Engineer: How does a small helical binder grip a surface that mixes charged side chains with greasy ones? That is the problem on Ribonuclease P protein component 3 from Methanomicrobiaceae.

The target is: MAYSDACVFPYPSGDTSVRRFALEAKYMGFDSIVCADGNGGVSGEFYGVRVYRALHLRQKNQNDLVKAMRKCRFKPDIILVSAGDATFNRAALSTGGVGILRGIHDAGSRAFDDVCGRKAAENSVAVDIDLSAIICRRGNPRQKALESFGEILKFQRKFGFPVSISSGASSYIHMRSVDEIVSLCGIFGMEEDEVKAALGSVDAIINSPPIIEVLDEAIDEVIPE

The starting minibinder is: LKEDLKQMVEIVDRYDEVMRRKRAGPTEETDREIREVKRVARSKPPALAKKILKILAALSRDN

In silico complex, binder last:
Amino acid sequence: MAYSDACVFPYPSGDTSVRRFALEAKYMGFDSIVCADGNGGVSGEFYGVRVYRALHLRQKNQNDLVKAMRKCRFKPDIILVSAGDATFNRAALSTGGVGILRGIHDAGSRAFDDVCGRKAAENSVAVDIDLSAIICRRGNPRQKALESFGEILKFQRKFGFPVSISSGASSYIHMRSVDEIVSLCGIFGMEEDEVKAALGSVDAIINSPPIIEVLDEAIDEVIPE
Amino acid sequence: LKEDLKQMVEIVDRYDEVMRRKRAGPTEETDREIREVKRVARSKPPALAKKILKILAALSRDN
Repeated sequence: MAYSDACVFPYPSGDTSVRRFALEAKYMGFDSIVCADGNGGVSGEFYGVRVYRALHLRQKNQNDLVKAMRKCRFKPDIILVSAGDATFNRAALSTGGVGILRGIHDAGSRAFDDVCGRKAAENSVAVDIDLSAIICRRGNPRQKALESFGEILKFQRKFGFPVSISSGASSYIHMRSVDEIVSLCGIFGMEEDEVKAALGSVDAIINSPPIIEVLDEAIDEVIPE
Repeated sequence: LKEDLKQMVEIVDRYDEVMRRKRAGPTEETDREIREVKRVARSKPPALAKKILKILAALSRDN
């Protein structure tokens, strides 16, 4: 199973280069990282760690979301959408091409409901657990995030949508190893096998089987004389 | 499970509060408070204590 950190923020959004994030990811036990924001025009591999290029969208309504997807000047490996209210989240989860919905813990107490859970499951959109809310926050803000993650886990157990896990790191010092992530996710009741399955979601989404060229053979058959 | 979550969060938040003060200037008082937080963690049932101590270690790497 290929483990991914589902979201890091390289320079200039953060203080760390893509290459340095990849090196840290290798030490932390990851096979790949998803690079959002910054100069996210780099896909590739460093230190045996695959670097996925993300398009990270923060629009507040579906029309603007779709416009931004159409304006993208590169082919992203995966599309990340920041969560909004429940109406937006339902729409985002139904929008073709969206890979990950992230930031539910900051979107309000009713931002993710049963309809969201069904749509995430139907469309295989991963819902992200952003560990920066645990690592970089303290006190009541941390407790609110932990409660939100516990609610996401309850919905995931009910509906079966994919979960992703991200460091949300703006600096490599905020990345955590696979074993440390198991411990941190245990705070809100996530089991080790669930954590390890979630760490595999990004690769599963990105590496969907290609459409084999039945089209070329069909074209030959369809061309009449 | 909810009671375990409350106990873990309380200990973790207390640890982070003391560590923030220690980063501003370590004293014997902050050292004693850290030992007390760890003692409280170790006083829990063995499975919970082990989880709490791993969580504290996982959080402390970004001093």

Analyst: It has to repay the cost of stripping away water with complementary shape and charge. All structures here, and the effect of every mutation, are computed rather than measured.

Engineer: Take binder mutations p.Leu5Ile/p.Asp16Glu/p.Lys51Gln. Keep or toss?

Analyst: Keep; predicted binding improves, and this mutant becomes the parent sequence. In helix 1, Ile5 retains leucine's contact with target Ile187 and adds Leu146 and Glu147. The longer Glu16 extends its salt bridging from target Arg142 to Arg138 as well. In helix 3, Gln51 hydrogen-bonds to the target's Gly186 backbone, where lysine had no stable partner. The mutations arrive together, so none earns individual credit.

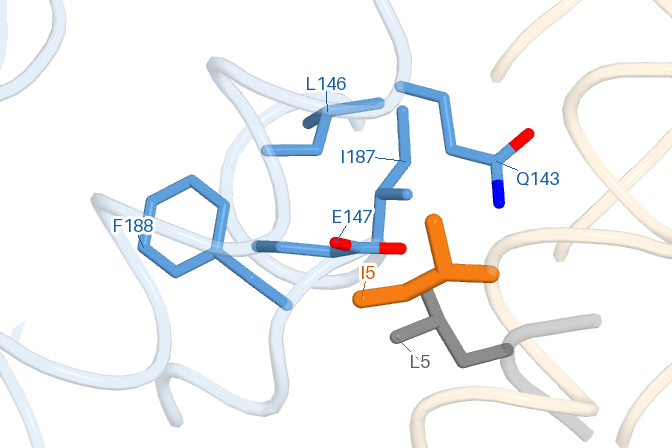
Mutation p.Leu5Ile, with the old side chain gray, the new one orange, and target residues including Leu146, Glu147 and Ile187 blue. In every panel, a dashed line is a polar contact in that particular model; the text goes by what most predictions agree on, which may be fewer bonds.

Engineer: Is binding impaired by p.Asp13Asn?

Analyst: Yes, it's predicted to be impaired. Asp13, in helix 1, forms a salt bridge with target Arg142 and a hydrogen bond to the Gly139 backbone. Asparagine holds neither despite its similar size, which suggests the charge matters.

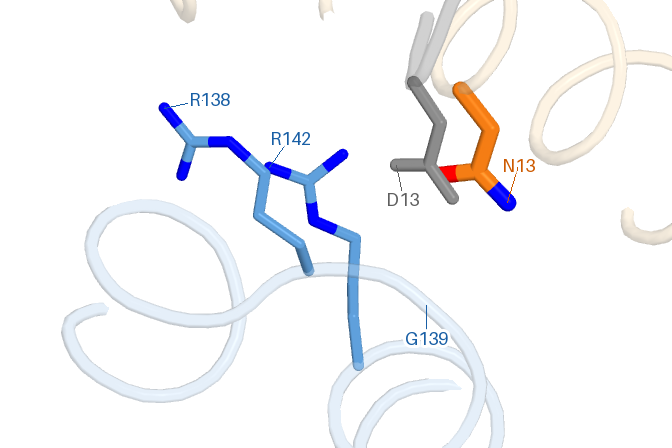
Mutation p.Asp13Asn beside target Arg138, Gly139 and Arg142.

Engineer: Does p.Arg20Asp give stronger binding than the parent sequence?

Analyst: Yes, stronger binding is predicted, and it carries forward. Arg20 in helix 1 puts a positive charge near target Arg138. Aspartate makes a salt bridge there, probably turning repulsion into attraction.

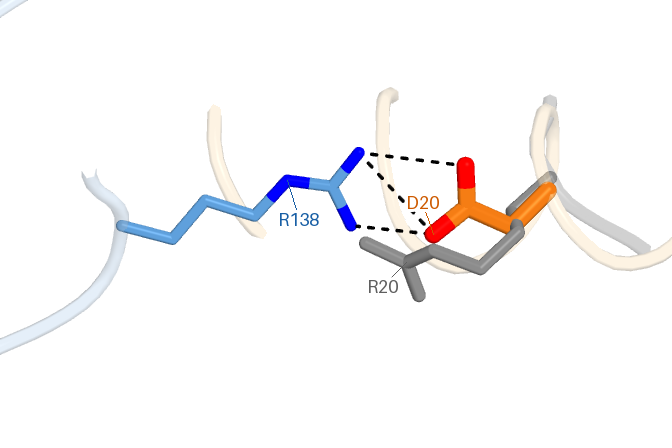
Mutation p.Arg20Asp beside target Arg138.

Engineer: And p.Gln51Phe: keep or toss?

Analyst: Toss; modelled binding worsens. The ring rests against target Ser183, Gly186 and Ile187, but cannot make glutamine's hydrogen bond to the Gly186 backbone. The added packing apparently fails to compensate.

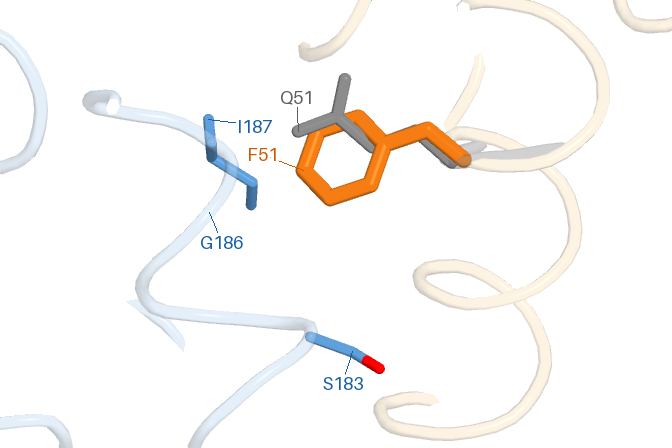
Mutation p.Gln51Phe with target Ser183, Gly186 and Ile187.

Engineer: Does binding suffer with p.Asp13Val?

Analyst: Yes, severely, in the prediction. Valine loses aspartate's contacts with target Arg138, Gly139 and Arg142, and the binder shifts position. Taken with the asparagine mutant, this points to the carboxylate as an anchor.

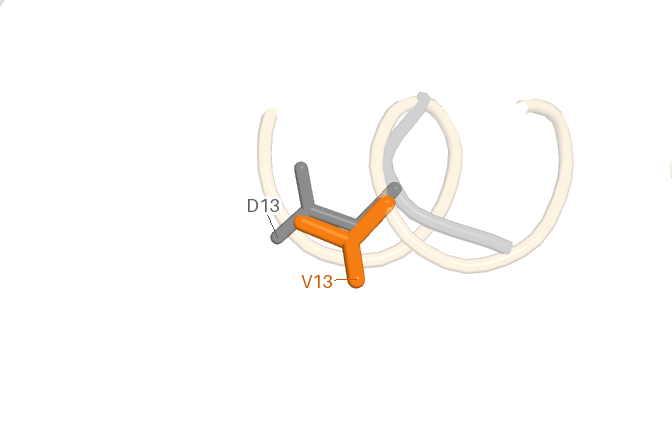
Mutation p.Asp13Val, with the old binder overlaid on the new pose.

Engineer: Does p.Lys6Ile strengthen binding?

Analyst: No, computed binding weakens sharply. Lys6 in helix 1 lies against target Gln143, which isoleucine only grazes. Binder Leu1 and Lys2 also lose hold of target Phe188 and Glu147, respectively. A short, branched side chain may lack the necessary reach.

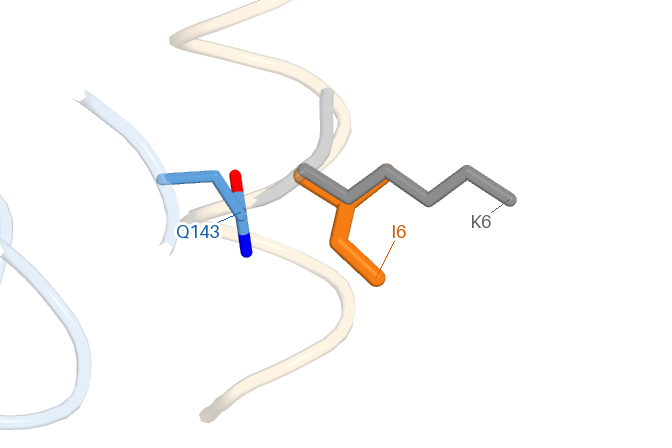
Mutation p.Lys6Ile beside target Gln143.

Engineer: Keep or toss p.Leu1Tyr?

Analyst: Toss; predicted binding is far worse. Leucine, at the binder's amino terminus, touches target Phe188. Tyrosine keeps that contact, hydrogen-bonds to its backbone and reaches Gly189, while binder Lys2 leaves target Glu147. These contacts don't explain so large a drop.

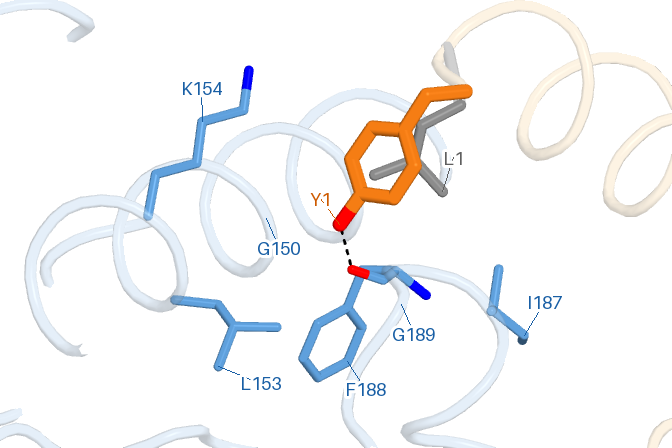
Mutation p.Leu1Tyr among target residues including Ile187, Phe188 and Gly189.

Engineer: Is binding impaired by p.Leu1Met/p.Asp20Glu/p.Gln51Lys?

Analyst: Yes, it's expected to be greatly impaired. Met1 still meets target Phe188, and Glu20 still pairs with target Arg138. Lys51, however, loses the hydrogen bond to target Gly186 and scarcely reaches it. That is a plausible cause, but this mutant cannot isolate it.

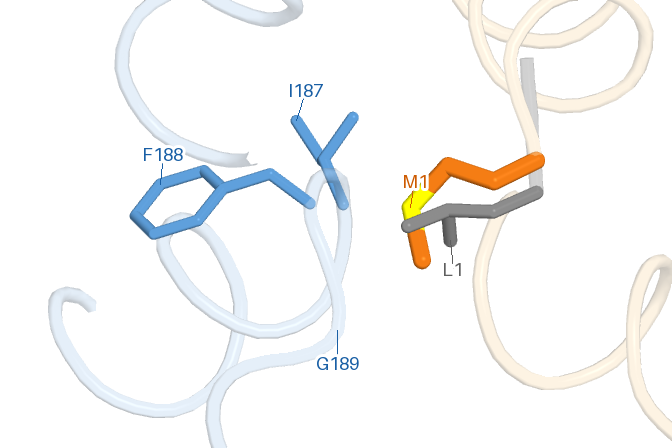
Mutation p.Leu1Met with target Ile187, Phe188 and Gly189.

Engineer: Does p.Val9Tyr bind more tightly than the parent sequence?

Analyst: No, modelled binding is much weaker. Val9 in helix 1 touches target Gln143, and tyrosine adds Leu146 and Ile187. Yet binder Leu1, Lys2 and Ile5 all lose contacts, so the bulky ring may displace the start of the helix.

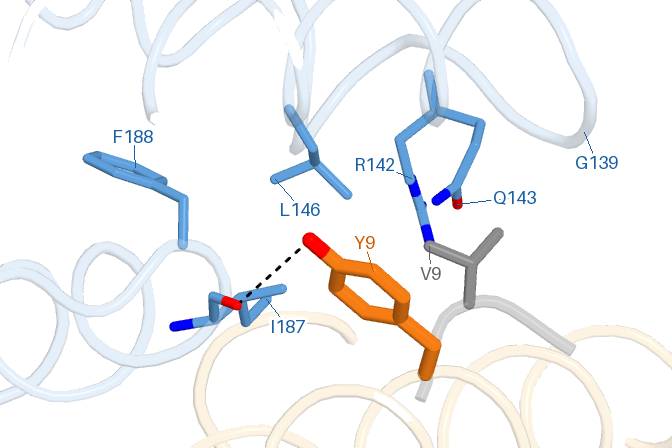
Mutation p.Val9Tyr among target residues including Gln143, Leu146 and Ile187.

Engineer: For p.Met8Ile, is it keep or toss?

Analyst: Keep; computed binding improves, giving a new parent sequence. Either side chain on helix 1 meets target Ile187, though the less flexible isoleucine may fit it better. Elsewhere, binder Arg61 switches its salt bridge from target Glu24 to Glu180, so the cause is uncertain.

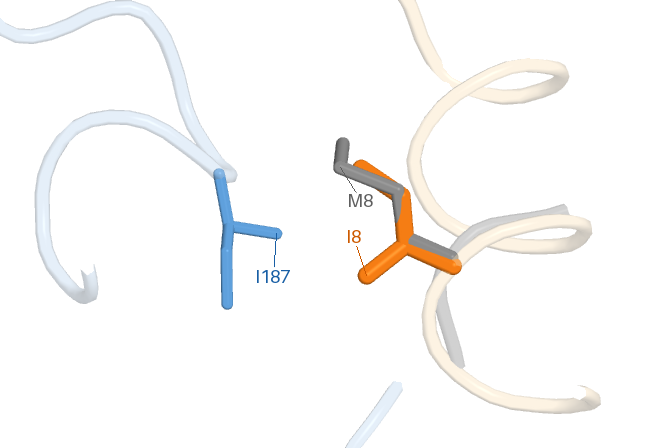
Mutation p.Met8Ile beside target Ile187.

Engineer: Does p.Ala58Tyr harm binding?

Analyst: Yes, predicted binding falls. This helix 3 position keeps its backbone hydrogen bond to target Arg176 and its contact with Glu180, but trades Leu184 for Ser183. Alanine probably tucks in where a ring cannot.

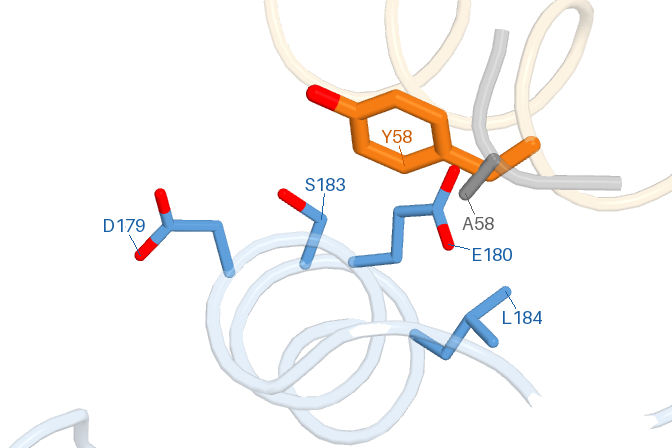
Mutation p.Ala58Tyr with target Asp179, Glu180, Ser183 and Leu184.

Engineer: Does stronger binding result from p.Ile55Thr?

Analyst: Yes, according to the prediction, and it joins the parent sequence. Threonine in helix 3 preserves isoleucine's contact with target Ile187. Nearby, binder Gln51 moves its hydrogen bond from the backbone of target Gly186 to that of Ser183, and settles against Gly186 and Ile187. The smaller neighbour may allow that rearrangement.

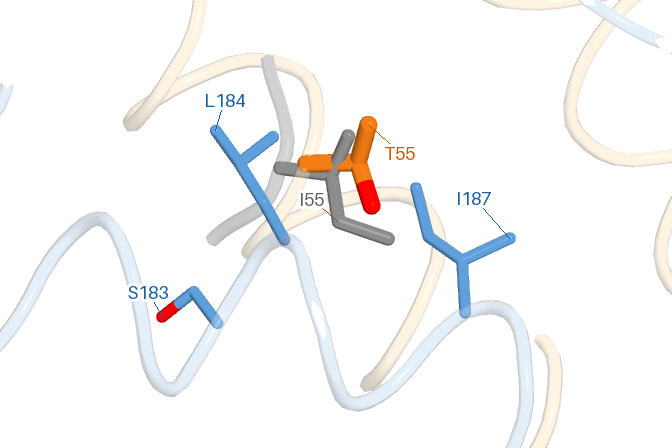
Mutation p.Ile55Thr with target Ser183, Leu184 and Ile187.

Engineer: What about p.Asp20Glu alone: keep or toss?

Analyst: Either. Predicted binding is about the same, so Asp20 stays. Both acids pair with target Arg138, suggesting charge matters more than length, though binder Leu1 slips off target Phe188. The earlier triple mutant's loss therefore probably involves its other mutations, although the parent sequence has changed since.

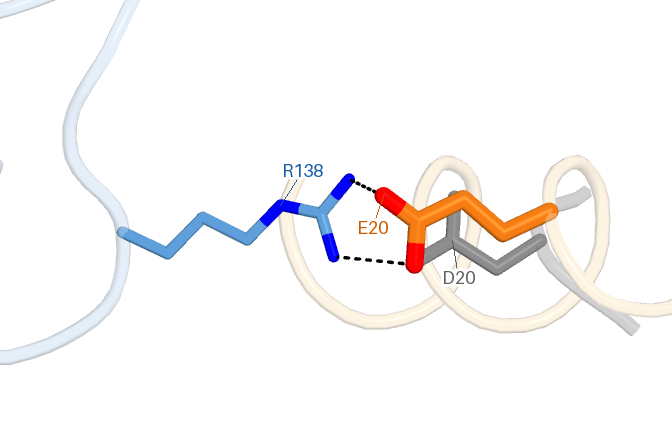
Mutation p.Asp20Glu beside target Arg138.

Engineer: Is binding impaired by p.Leu59Trp?

Analyst: Yes, modelled binding declines. Leu59 in helix 3 sits against target Ile135 and Leu184. Tryptophan retains these, adds Ile134, Arg142 and Ile187, and hydrogen-bonds to the Ile134 backbone. The contacts don't account for the decline, though crowding is possible.

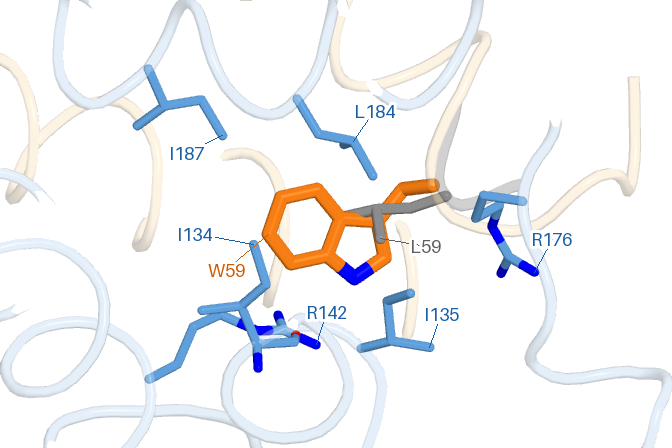
Mutation p.Leu59Trp among target residues including Ile134, Ile135, Arg142 and Leu184.

Engineer: Does p.Leu59Val bring about stronger binding?

Analyst: No; predicted binding roughly matches the parent sequence, which keeps leucine. Valine gives up the packing against target Ile135 and Leu184, while its backbone still hydrogen-bonds to target Arg176. That packing seems dispensable.

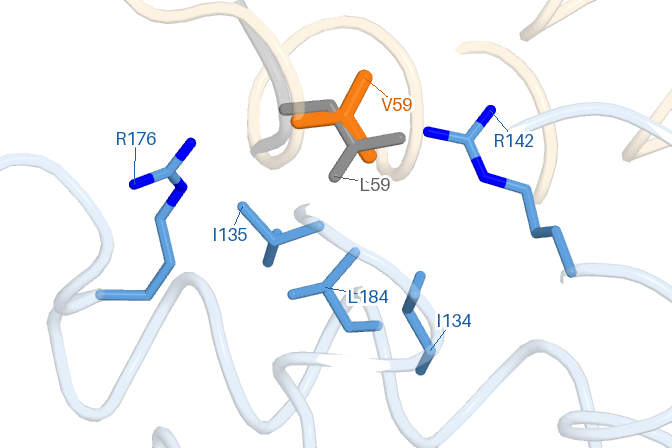
Mutation p.Leu59Val among target residues including Ile135, Arg176 and Leu184.

Engineer: Which design is best overall?

Analyst: The one carrying p.Leu5Ile/p.Met8Ile/p.Asp16Glu/p.Arg20Asp/p.Lys51Gln/p.Ile55Thr. It is predicted to bind far better than the start, with a confidently modelled interface.

Its sequence is: LKEDIKQIVEIVDRYEEVMDRKRAGPTEETDREIREVKRVARSKPPALAKQILKTLAALSRDN

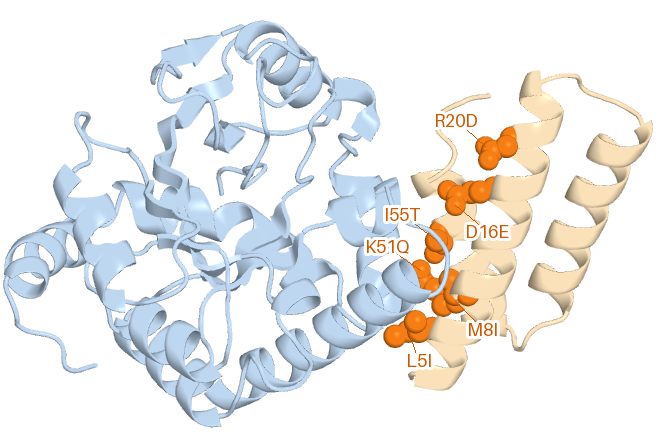
The final complex, with the target pale blue, the binder pale orange, and side chains that differ from the start as orange spheres.

Engineer: What does this target want from a binder?

Analyst: The predictions favor an acidic stripe on helix 1 facing target Arg138 and Arg142: Asp13 as the anchor, Glu16 alongside, and either acid at position 20. Earlier in the binder, they favor Leu1, Ile5, Ile8 and Val9, plus the long Lys6, against the target surface around Gln143, Leu146, Ile187 and Phe188.

On helix 3, they favor Gln51 for hydrogen bonding to the target backbone, a compact Thr55, a small Ala58, and leucine or valine at 59. The binder's backbone at 58 and 59 holds target Arg176.

They argue against neutralizing position 13, putting positive charge at 20, or swapping Lys6 for isoleucine. They also disfavor the aromatic rings tried at 1, 9, 51, 58 and 59, even where those touch more of the target.